# Nanobody replacements against a CRM domain-containing protein

The target is a CRM domain-containing protein from Methanomicrobiales.

Target sequence: MPTKYDTSGIQTLKPTIWVGKHGVTPEVAGEIRAQLEVRDMIKIKWLKNTPMDPLAVVNGTGGVVVATRGRTMVIARKRG

Starting nanobody, numbered sequentially along the chain: EVQLVESGGGLVQPGGSLRLSCAASGFDFSIVAMYWVRQAPGKGLEWVSEISPFEGETKYPDSVKGRFTISRDNAKNTLYLQMNSLRPEDTAVYYCAKLLQGYGPGDFDYRGQGTLVTVSS

Predicted starting complex, target first:
Amino acid sequence: MPTKYDTSGIQTLKPTIWVGKHGVTPEVAGEIRAQLEVRDMIKIKWLKNTPMDPLAVVNGTGGVVVATRGRTMVIARKRG
Amino acid sequence: EVQLVESGGGLVQPGGSLRLSCAASGFDFSIVAMYWVRQAPGKGLEWVSEISPFEGETKYPDSVKGRFTISRDNAKNTLYLQMNSLRPEDTAVYYCAKLLQGYGPGDFDYRGQGTLVTVSS
Repeated sequence: MPTKYDTSGIQTLKPTIWVGKHGVTPEVAGEIRAQLEVRDMIKIKWLKNTPMDPLAVVNGTGGVVVATRGRTMVIARKRG
Repeated sequence: EVQLVESGGGLVQPGGSLRLSCAASGFDFSIVAMYWVRQAPGKGLEWVSEISPFEGETKYPDSVKGRFTISRDNAKNTLYLQMNSLRPEDTAVYYCAKLLQGYGPGDFDYRGQGTLVTVSS
């Protein structure tokens, strides 16, 4: 299934979560965790002027940051 | 629990207008993209519109561009679809959705029960 495990297609993933000026809040982390329960990979978008923070994502969600491009970040469910 | 409840469907004449609403609960509506999709009789799901949580980022396929307008009210956790210049081929059950994965049937992880729009003379 090209959309479930296709890391070569991460540029075509649509952003599903936006991270605003408050960063990775508990609400943002909770939504990332919820989406990763049903998807192997998601793409999030960081609003302009919000510092991208991969460590906050990893620490808050347990996911793996597998790619960044511009203002977007692709997060995968941790392999287990 | 994620809940999405669509309303506002009905019977309308060609060229008419209709406004659909979707009440959302069980997640932080203000930080996620939301979608309208539809399923015409005997057909698969078709993406109809997308809106980011921040105004100004909307997307439409050519089949509805210029006729349909998606909007959201984050304070009310409500998604809207304004449908103008309706055509018989717009007849479908319309769903609001969270999480769009891409292609084909089953690519939406959360959707409501839908609201029927019938465009007929």

All structures and binding changes here are computed predictions, not laboratory measurements.

## Trial 1

Binder Val32, which touches target Glu31, goes to Glu, as does binder Ser52, which touches target Trp18. According to the prediction, this variant binds far worse than the start, which remains the running best. No reliable pose emerges. Repulsion from target Glu31 is plausible, but this trial cannot separate the replacements.

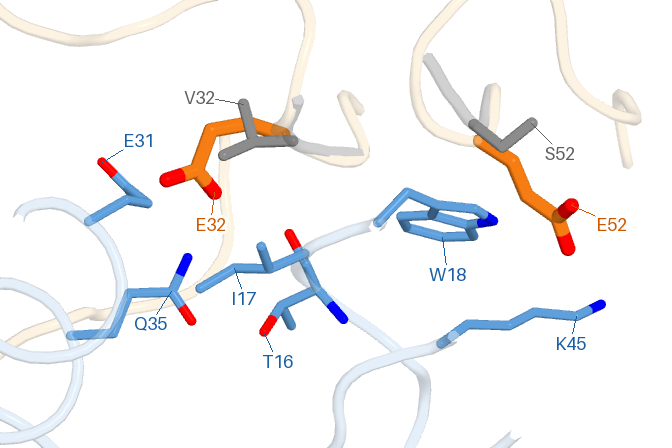
Val32 to Glu and Ser52 to Glu on the earlier pose near target Trp18 and Glu31, with old side chains gray, new ones orange and target residues blue. These views use one predicted model apiece and draw its polar contacts as dashes; the text goes by what most predictions agree on, which may be fewer bonds.

## Trial 2

Leu100 to Asp alters a CDR3 residue that touches target Lys14 and makes a backbone hydrogen bond to target Arg39. Predicted affinity stands far below that of the running best. The pose is uncertain; Asp may lack the nonpolar surface to lie along the lysine.

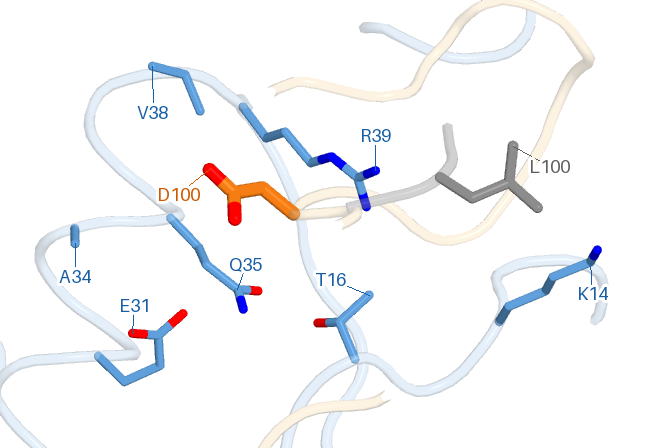
Leu100 to Asp on the earlier pose, near target Lys14 and Arg39.

## Trial 3

The binder takes Val32 to Lys, Leu99 to Ser and Gln101 to Leu. On the target, the valine touches Glu31, the leucine Thr16 and Gln35, and the glutamine Arg39. Computed affinity declines sharply. There is no dependable pose, and no single replacement can be blamed.

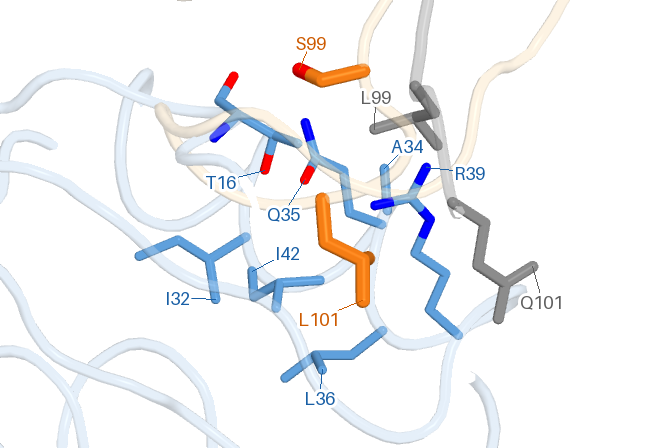
Gln101 to Leu and Leu99 to Ser on the earlier pose, near target Thr16, Gln35 and Arg39.

## Trial 4

Pro53 to Ala and Leu100 to Lys change binder residues touching, respectively, target Trp18 and target Lys14 and Arg39. The predicted effect is strongly unfavorable. Placement is unresolved, though the new lysine could repel those basic neighbors.

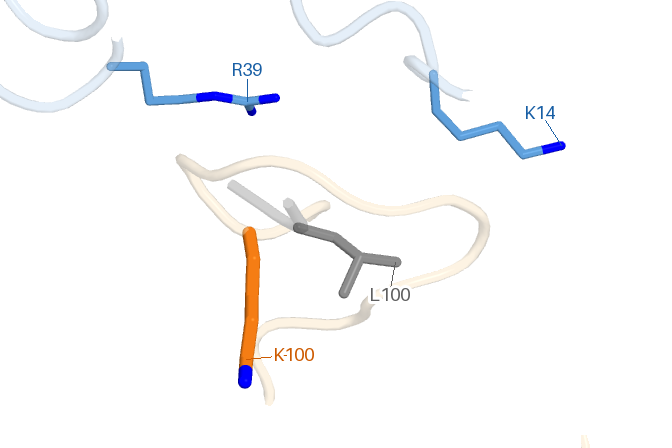
Leu100 to Lys beside target Lys14 and Arg39.

## Trial 5

The replacements are Ile31 to Trp, Pro53 to Phe and Phe54 to Met. All three binder residues contact target Trp18; Ile31 also meets target Val28 and Glu31, and Phe54 target Leu47. Once these are introduced, the nanobody becomes a weaker binder in the prediction. No clear pose results, perhaps because the new rings crowd the site.

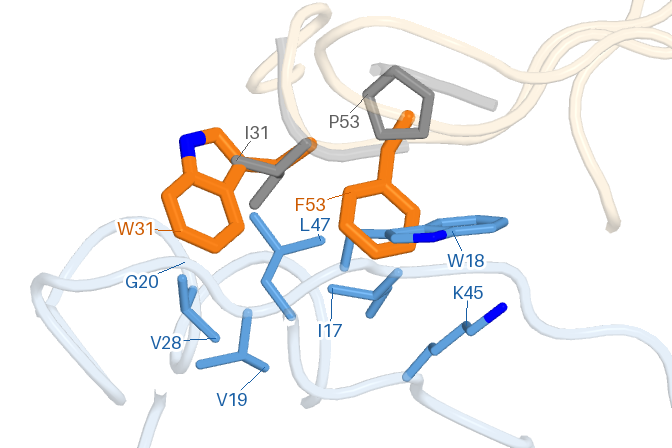
Ile31 to Trp and Pro53 to Phe on the earlier pose, near target Trp18 and Val28.

## Trial 6

Ile31 to Glu changes the CDR1 residue that hydrogen-bonds backbone to backbone with target Trp18 and rests against target Val28 and Glu31. The variant is predicted to bind far worse than the running best. Its contacts are uncertain, but a carboxylate probably suits neither the nonpolar valine nor the acidic glutamate.

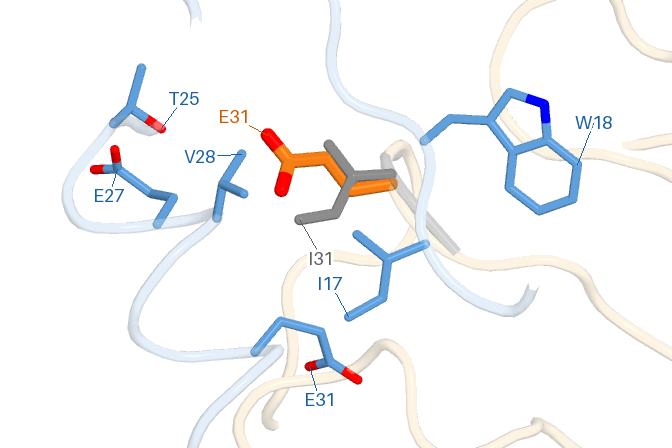
Ile31 to Glu on the earlier pose, near target Trp18, Val28 and Glu31.

## Trial 7

Ser52 to Gly removes a CDR2 side chain lying against target Trp18. Modelled affinity falls far below that of the running best. No pose can be trusted; glycine may sacrifice packing or loosen the loop.

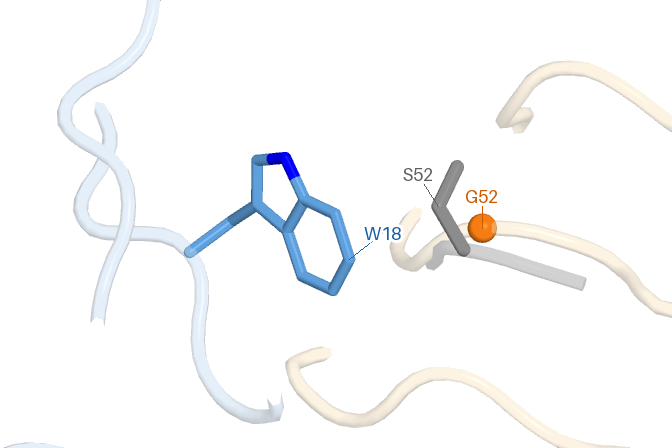
Ser52 to Gly beside target Trp18.

## Trial 8

Binder Ser52, against target Trp18, goes to Glu on its own. Predicted affinity improves greatly, and this becomes the running best. Glu52 also touches the tryptophan, and its longer side chain may cover the ring better. In hindsight, Val32 to Glu is implicated in trial 1.

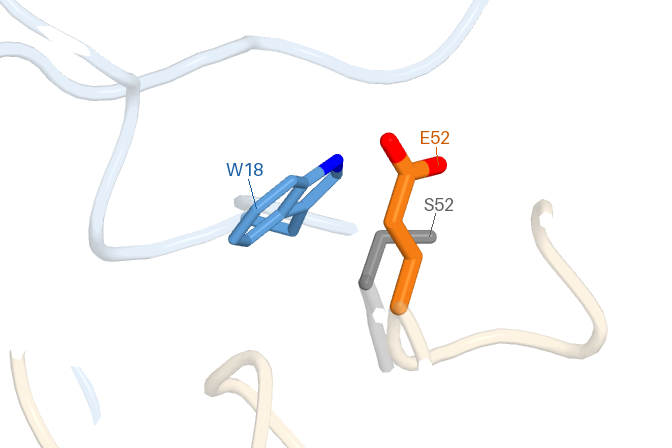
Ser52 to Glu beside target Trp18.

## Trial 9

Asp109 to Glu lengthens a CDR3 residue that now forms a salt bridge with target Arg39. The computed verdict is unfavorable. Glu109 loses the bridge and only grazes target Val38, suggesting that reach matters as well as charge.

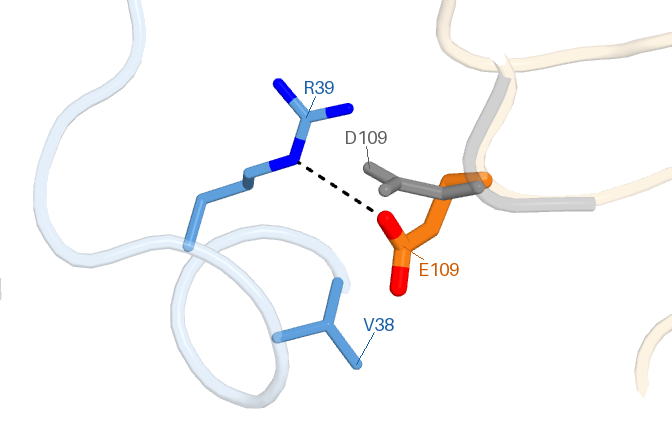
Asp109 to Glu near target Val38 and Arg39.

## Trial 10

The binder takes Ile31 to Arg, Glu52 to Trp and Leu99 to Tyr. Ile31 contacts target Ile17, Trp18, Val28 and Glu31; Glu52 meets target Trp18; Leu99 meets target Thr16, Gln35 and Arg39. With these replacements, the nanobody is expected to become a much weaker binder. It finds no convincing pose, possibly because the larger side chains overfill the interface.

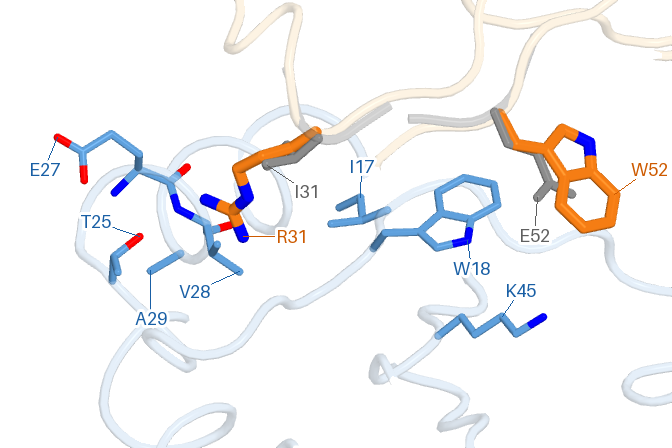
Ile31 to Arg and Glu52 to Trp on the earlier pose, near target Ile17, Trp18 and Val28.

## Trial 11

Binder Gln101, resting against target Arg39, goes to Leu. According to the prediction, the variant binds worse than the running best. Leucine still touches the arginine, so the contacts do not explain the loss.

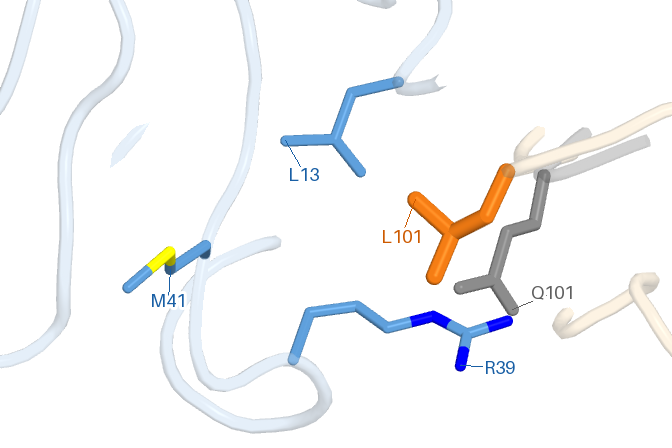
Gln101 to Leu near target Leu13, Arg39 and Met41.

## Trial 12

Ile31 to Leu moves a methyl branch in the binder residue set among target Ile17, Trp18, Val28 and Glu31. Computed affinity stands far below that of the running best. The pose is unresolved. Since size and hydrophobicity hardly change, isoleucine's shape probably matters.

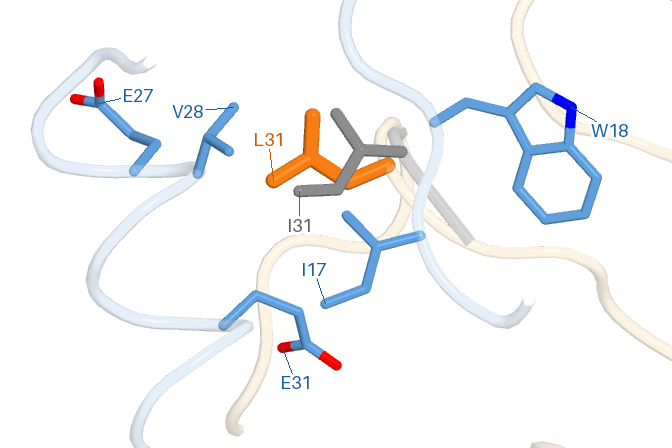
Ile31 to Leu among target Ile17, Trp18, Val28 and Glu31.

## Trial 13

Leu99 to Ser shortens a CDR3 residue touching target Thr16, Gln35 and Arg39. Predicted affinity holds roughly steady, and the running best keeps Leu99. Serine only brushes target Thr16, but binder Leu100 picks up target Gln35, Val38 and Arg39, which may compensate.

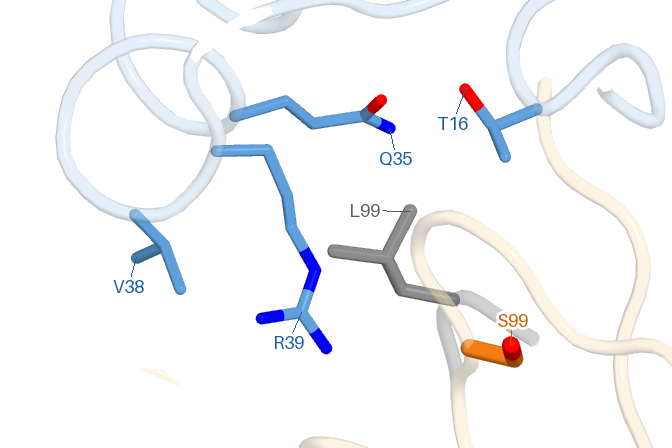
Leu99 to Ser near target Thr16, Gln35, Val38 and Arg39.

## Trial 14

Binder Pro53, against target Trp18, goes to Met. The modelled effect is strongly unfavorable. No reliable contacts can be read, but there may be too little room beside the ring for a long side chain.

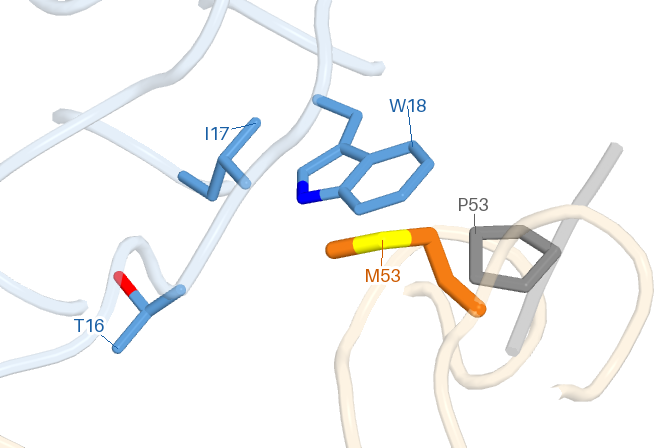
Pro53 to Met near target Thr16, Ile17 and Trp18.

## Trial 15

Binder Tyr35, which only skims target Lys14, goes to Val. Once valine is introduced, predicted binding becomes weaker. Val35 has no stable target contact. Binder Leu99 trades target Gln35 for Lys14, binder Gln101 gains target Leu13, and binder Asp109 loses its salt bridge. The tyrosine may therefore help position CDR3.

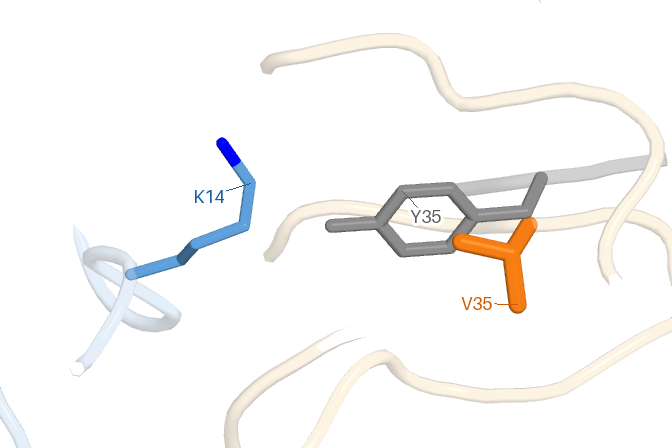
Tyr35 to Val near target Lys14.

## Trial 16

Binder Glu50, salt-bridged to target Lys14, goes to Asn. The prediction has this variant binding far worse than the running best. Its pose is uncertain, but a shorter, neutral amide cannot keep the ion pair, which likely accounts for the drop.

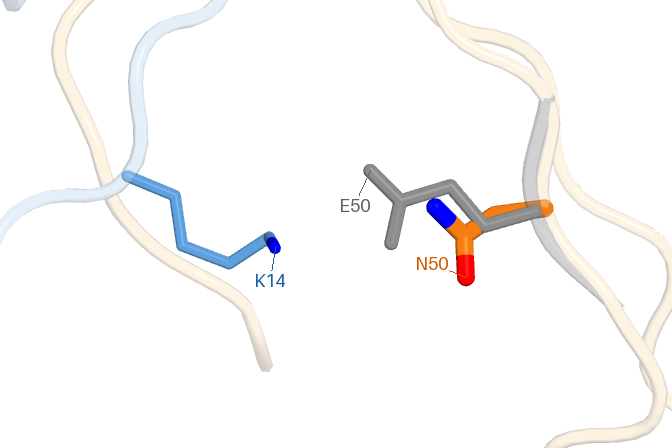
Glu50 to Asn on the earlier pose, beside target Lys14.

## Trial 17

Asp28 to Thr changes a CDR1 residue in light contact with target Glu27 and Glu31. Predicted affinity rises above that of the running best, and the replacement is carried forward. Thr28 makes a backbone hydrogen bond to target Glu31, and removing a negative charge probably eases repulsion from this acidic helix. The gain comes despite losing a hydrogen bond from binder Tyr103 to target Lys14 and the bridge from binder Asp109 to target Arg39.

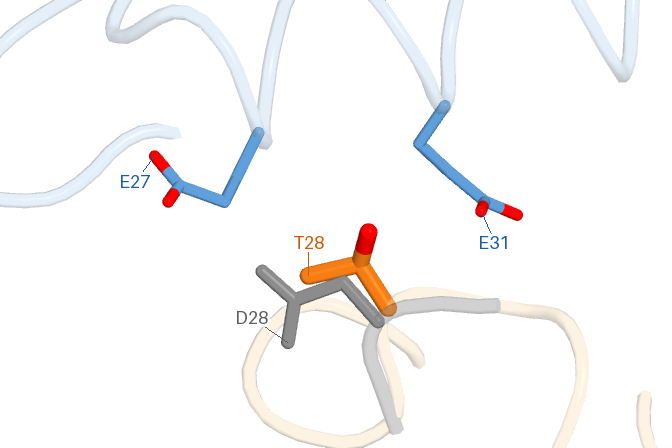
Asp28 to Thr beside target Glu27 and Glu31.

## Trial 18

Binder Pro53, against target Trp18, goes to Ala, while binder Gly102, without a stable contact, goes to Thr. Computed affinity improves, and both replacements join the running best. Ala53 keeps the tryptophan contact, and Thr102 grazes target Thr12 and Lys14. Elsewhere in the binder, Asp107 gains a salt bridge to target Arg39, Asp109 meets target Val38, and Ile31 leaves target Ile17. Neither replacement earns sole credit, though alanine's acceptance here casts suspicion on Leu100 to Lys in trial 4.

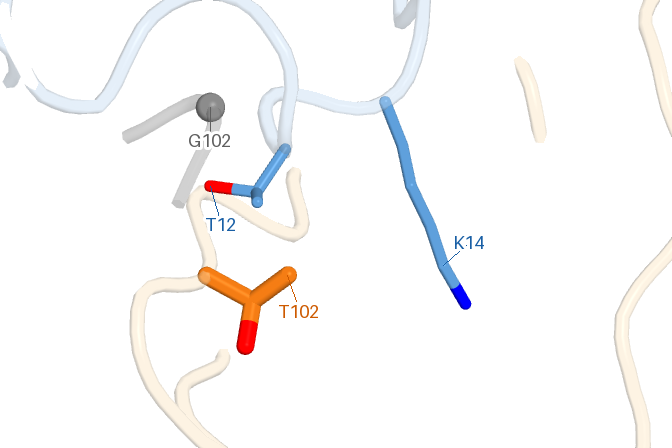
Gly102 to Thr near target Thr12 and Lys14, with the old binder laid onto the new pose.

## Trial 19

The binder takes Ala53 to Gly, Gln101 to Leu and Asp107 to Gly. Ala53 touches target Trp18, Gln101 touches target Arg39 and hydrogen-bonds to the backbone of target Met41, and Asp107 pairs with that same arginine. The predicted effect is favorable, making this the running best. The pose shifts, and binder Ile31 regains target Ile17. Gly53 only brushes the tryptophan, as Leu101 and Gly107 do the arginine. These thinner contacts do not explain the gain; perhaps the glycines let the loops resettle.

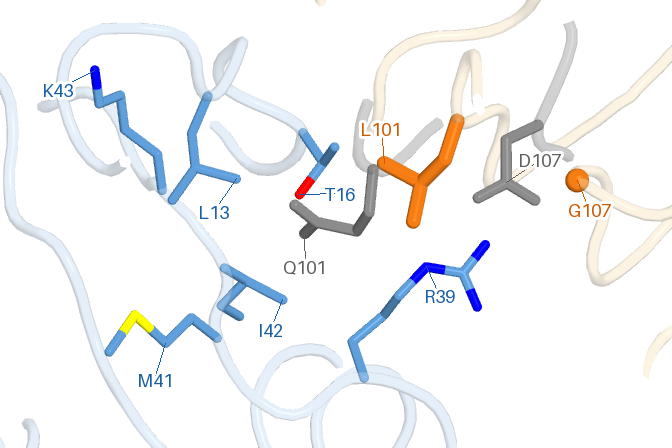
Gln101 to Leu and Asp107 to Gly near target Arg39 and Met41.

## The overall best design

The trial 19 variant is the overall best, with a confidently modelled interface and far better predicted binding than the start. It carries Asp28 to Thr, Ser52 to Glu, Pro53 to Gly, Gln101 to Leu, Gly102 to Thr and Asp107 to Gly.

Final sequence: EVQLVESGGGLVQPGGSLRLSCAASGFTFSIVAMYWVRQAPGKGLEWVSEIEGFEGETKYPDSVKGRFTISRDNAKNTLYLQMNSLRPEDTAVYYCAKLLLTYGPGGFDYRGQGTLVTVSS

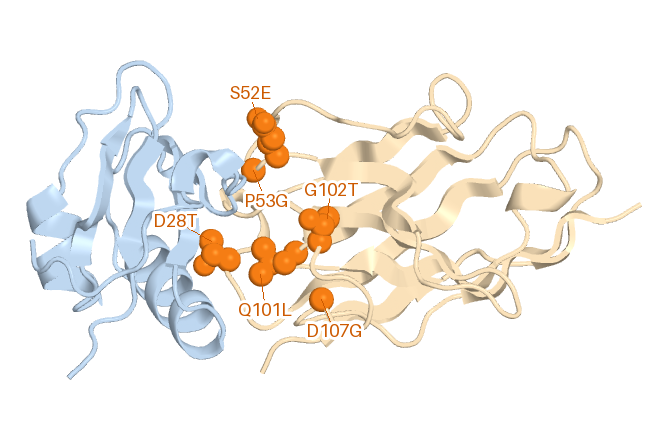
The whole final complex, with the target pale blue, the binder pale orange and side chains that differ from the start as orange spheres.

## What this target wants from a binder

The predictions favor a binder built around the target's Trp18 strand. Binder Ile31 and Ala33 pair their backbones with target Trp18 and Thr16, while binder Ala33, Glu52 and Phe54 lie against the tryptophan. Favored choices are isoleucine at 31, glutamate at 52 and a compact residue at 53.

Against the target's acidic helix, the favored binder presents neutral Thr28 and Val32, with its Lys98 pairing with target Glu31. Binder position 50 appears to need an acid for target Lys14. Binder Leu99 covers target Thr16, Gln35 and Arg39, although serine is tolerated, and binder Tyr35 seems worth keeping as support.

On the binder, the predictions argue against acids at 28, 31 and 32, even the conservative leucine at 31, glycine at 52, a long side chain at 53, and aspartate or probably lysine at 100. Leucine at 101 loses alone yet appears in the best combination, so it should be judged together with the replacements around it.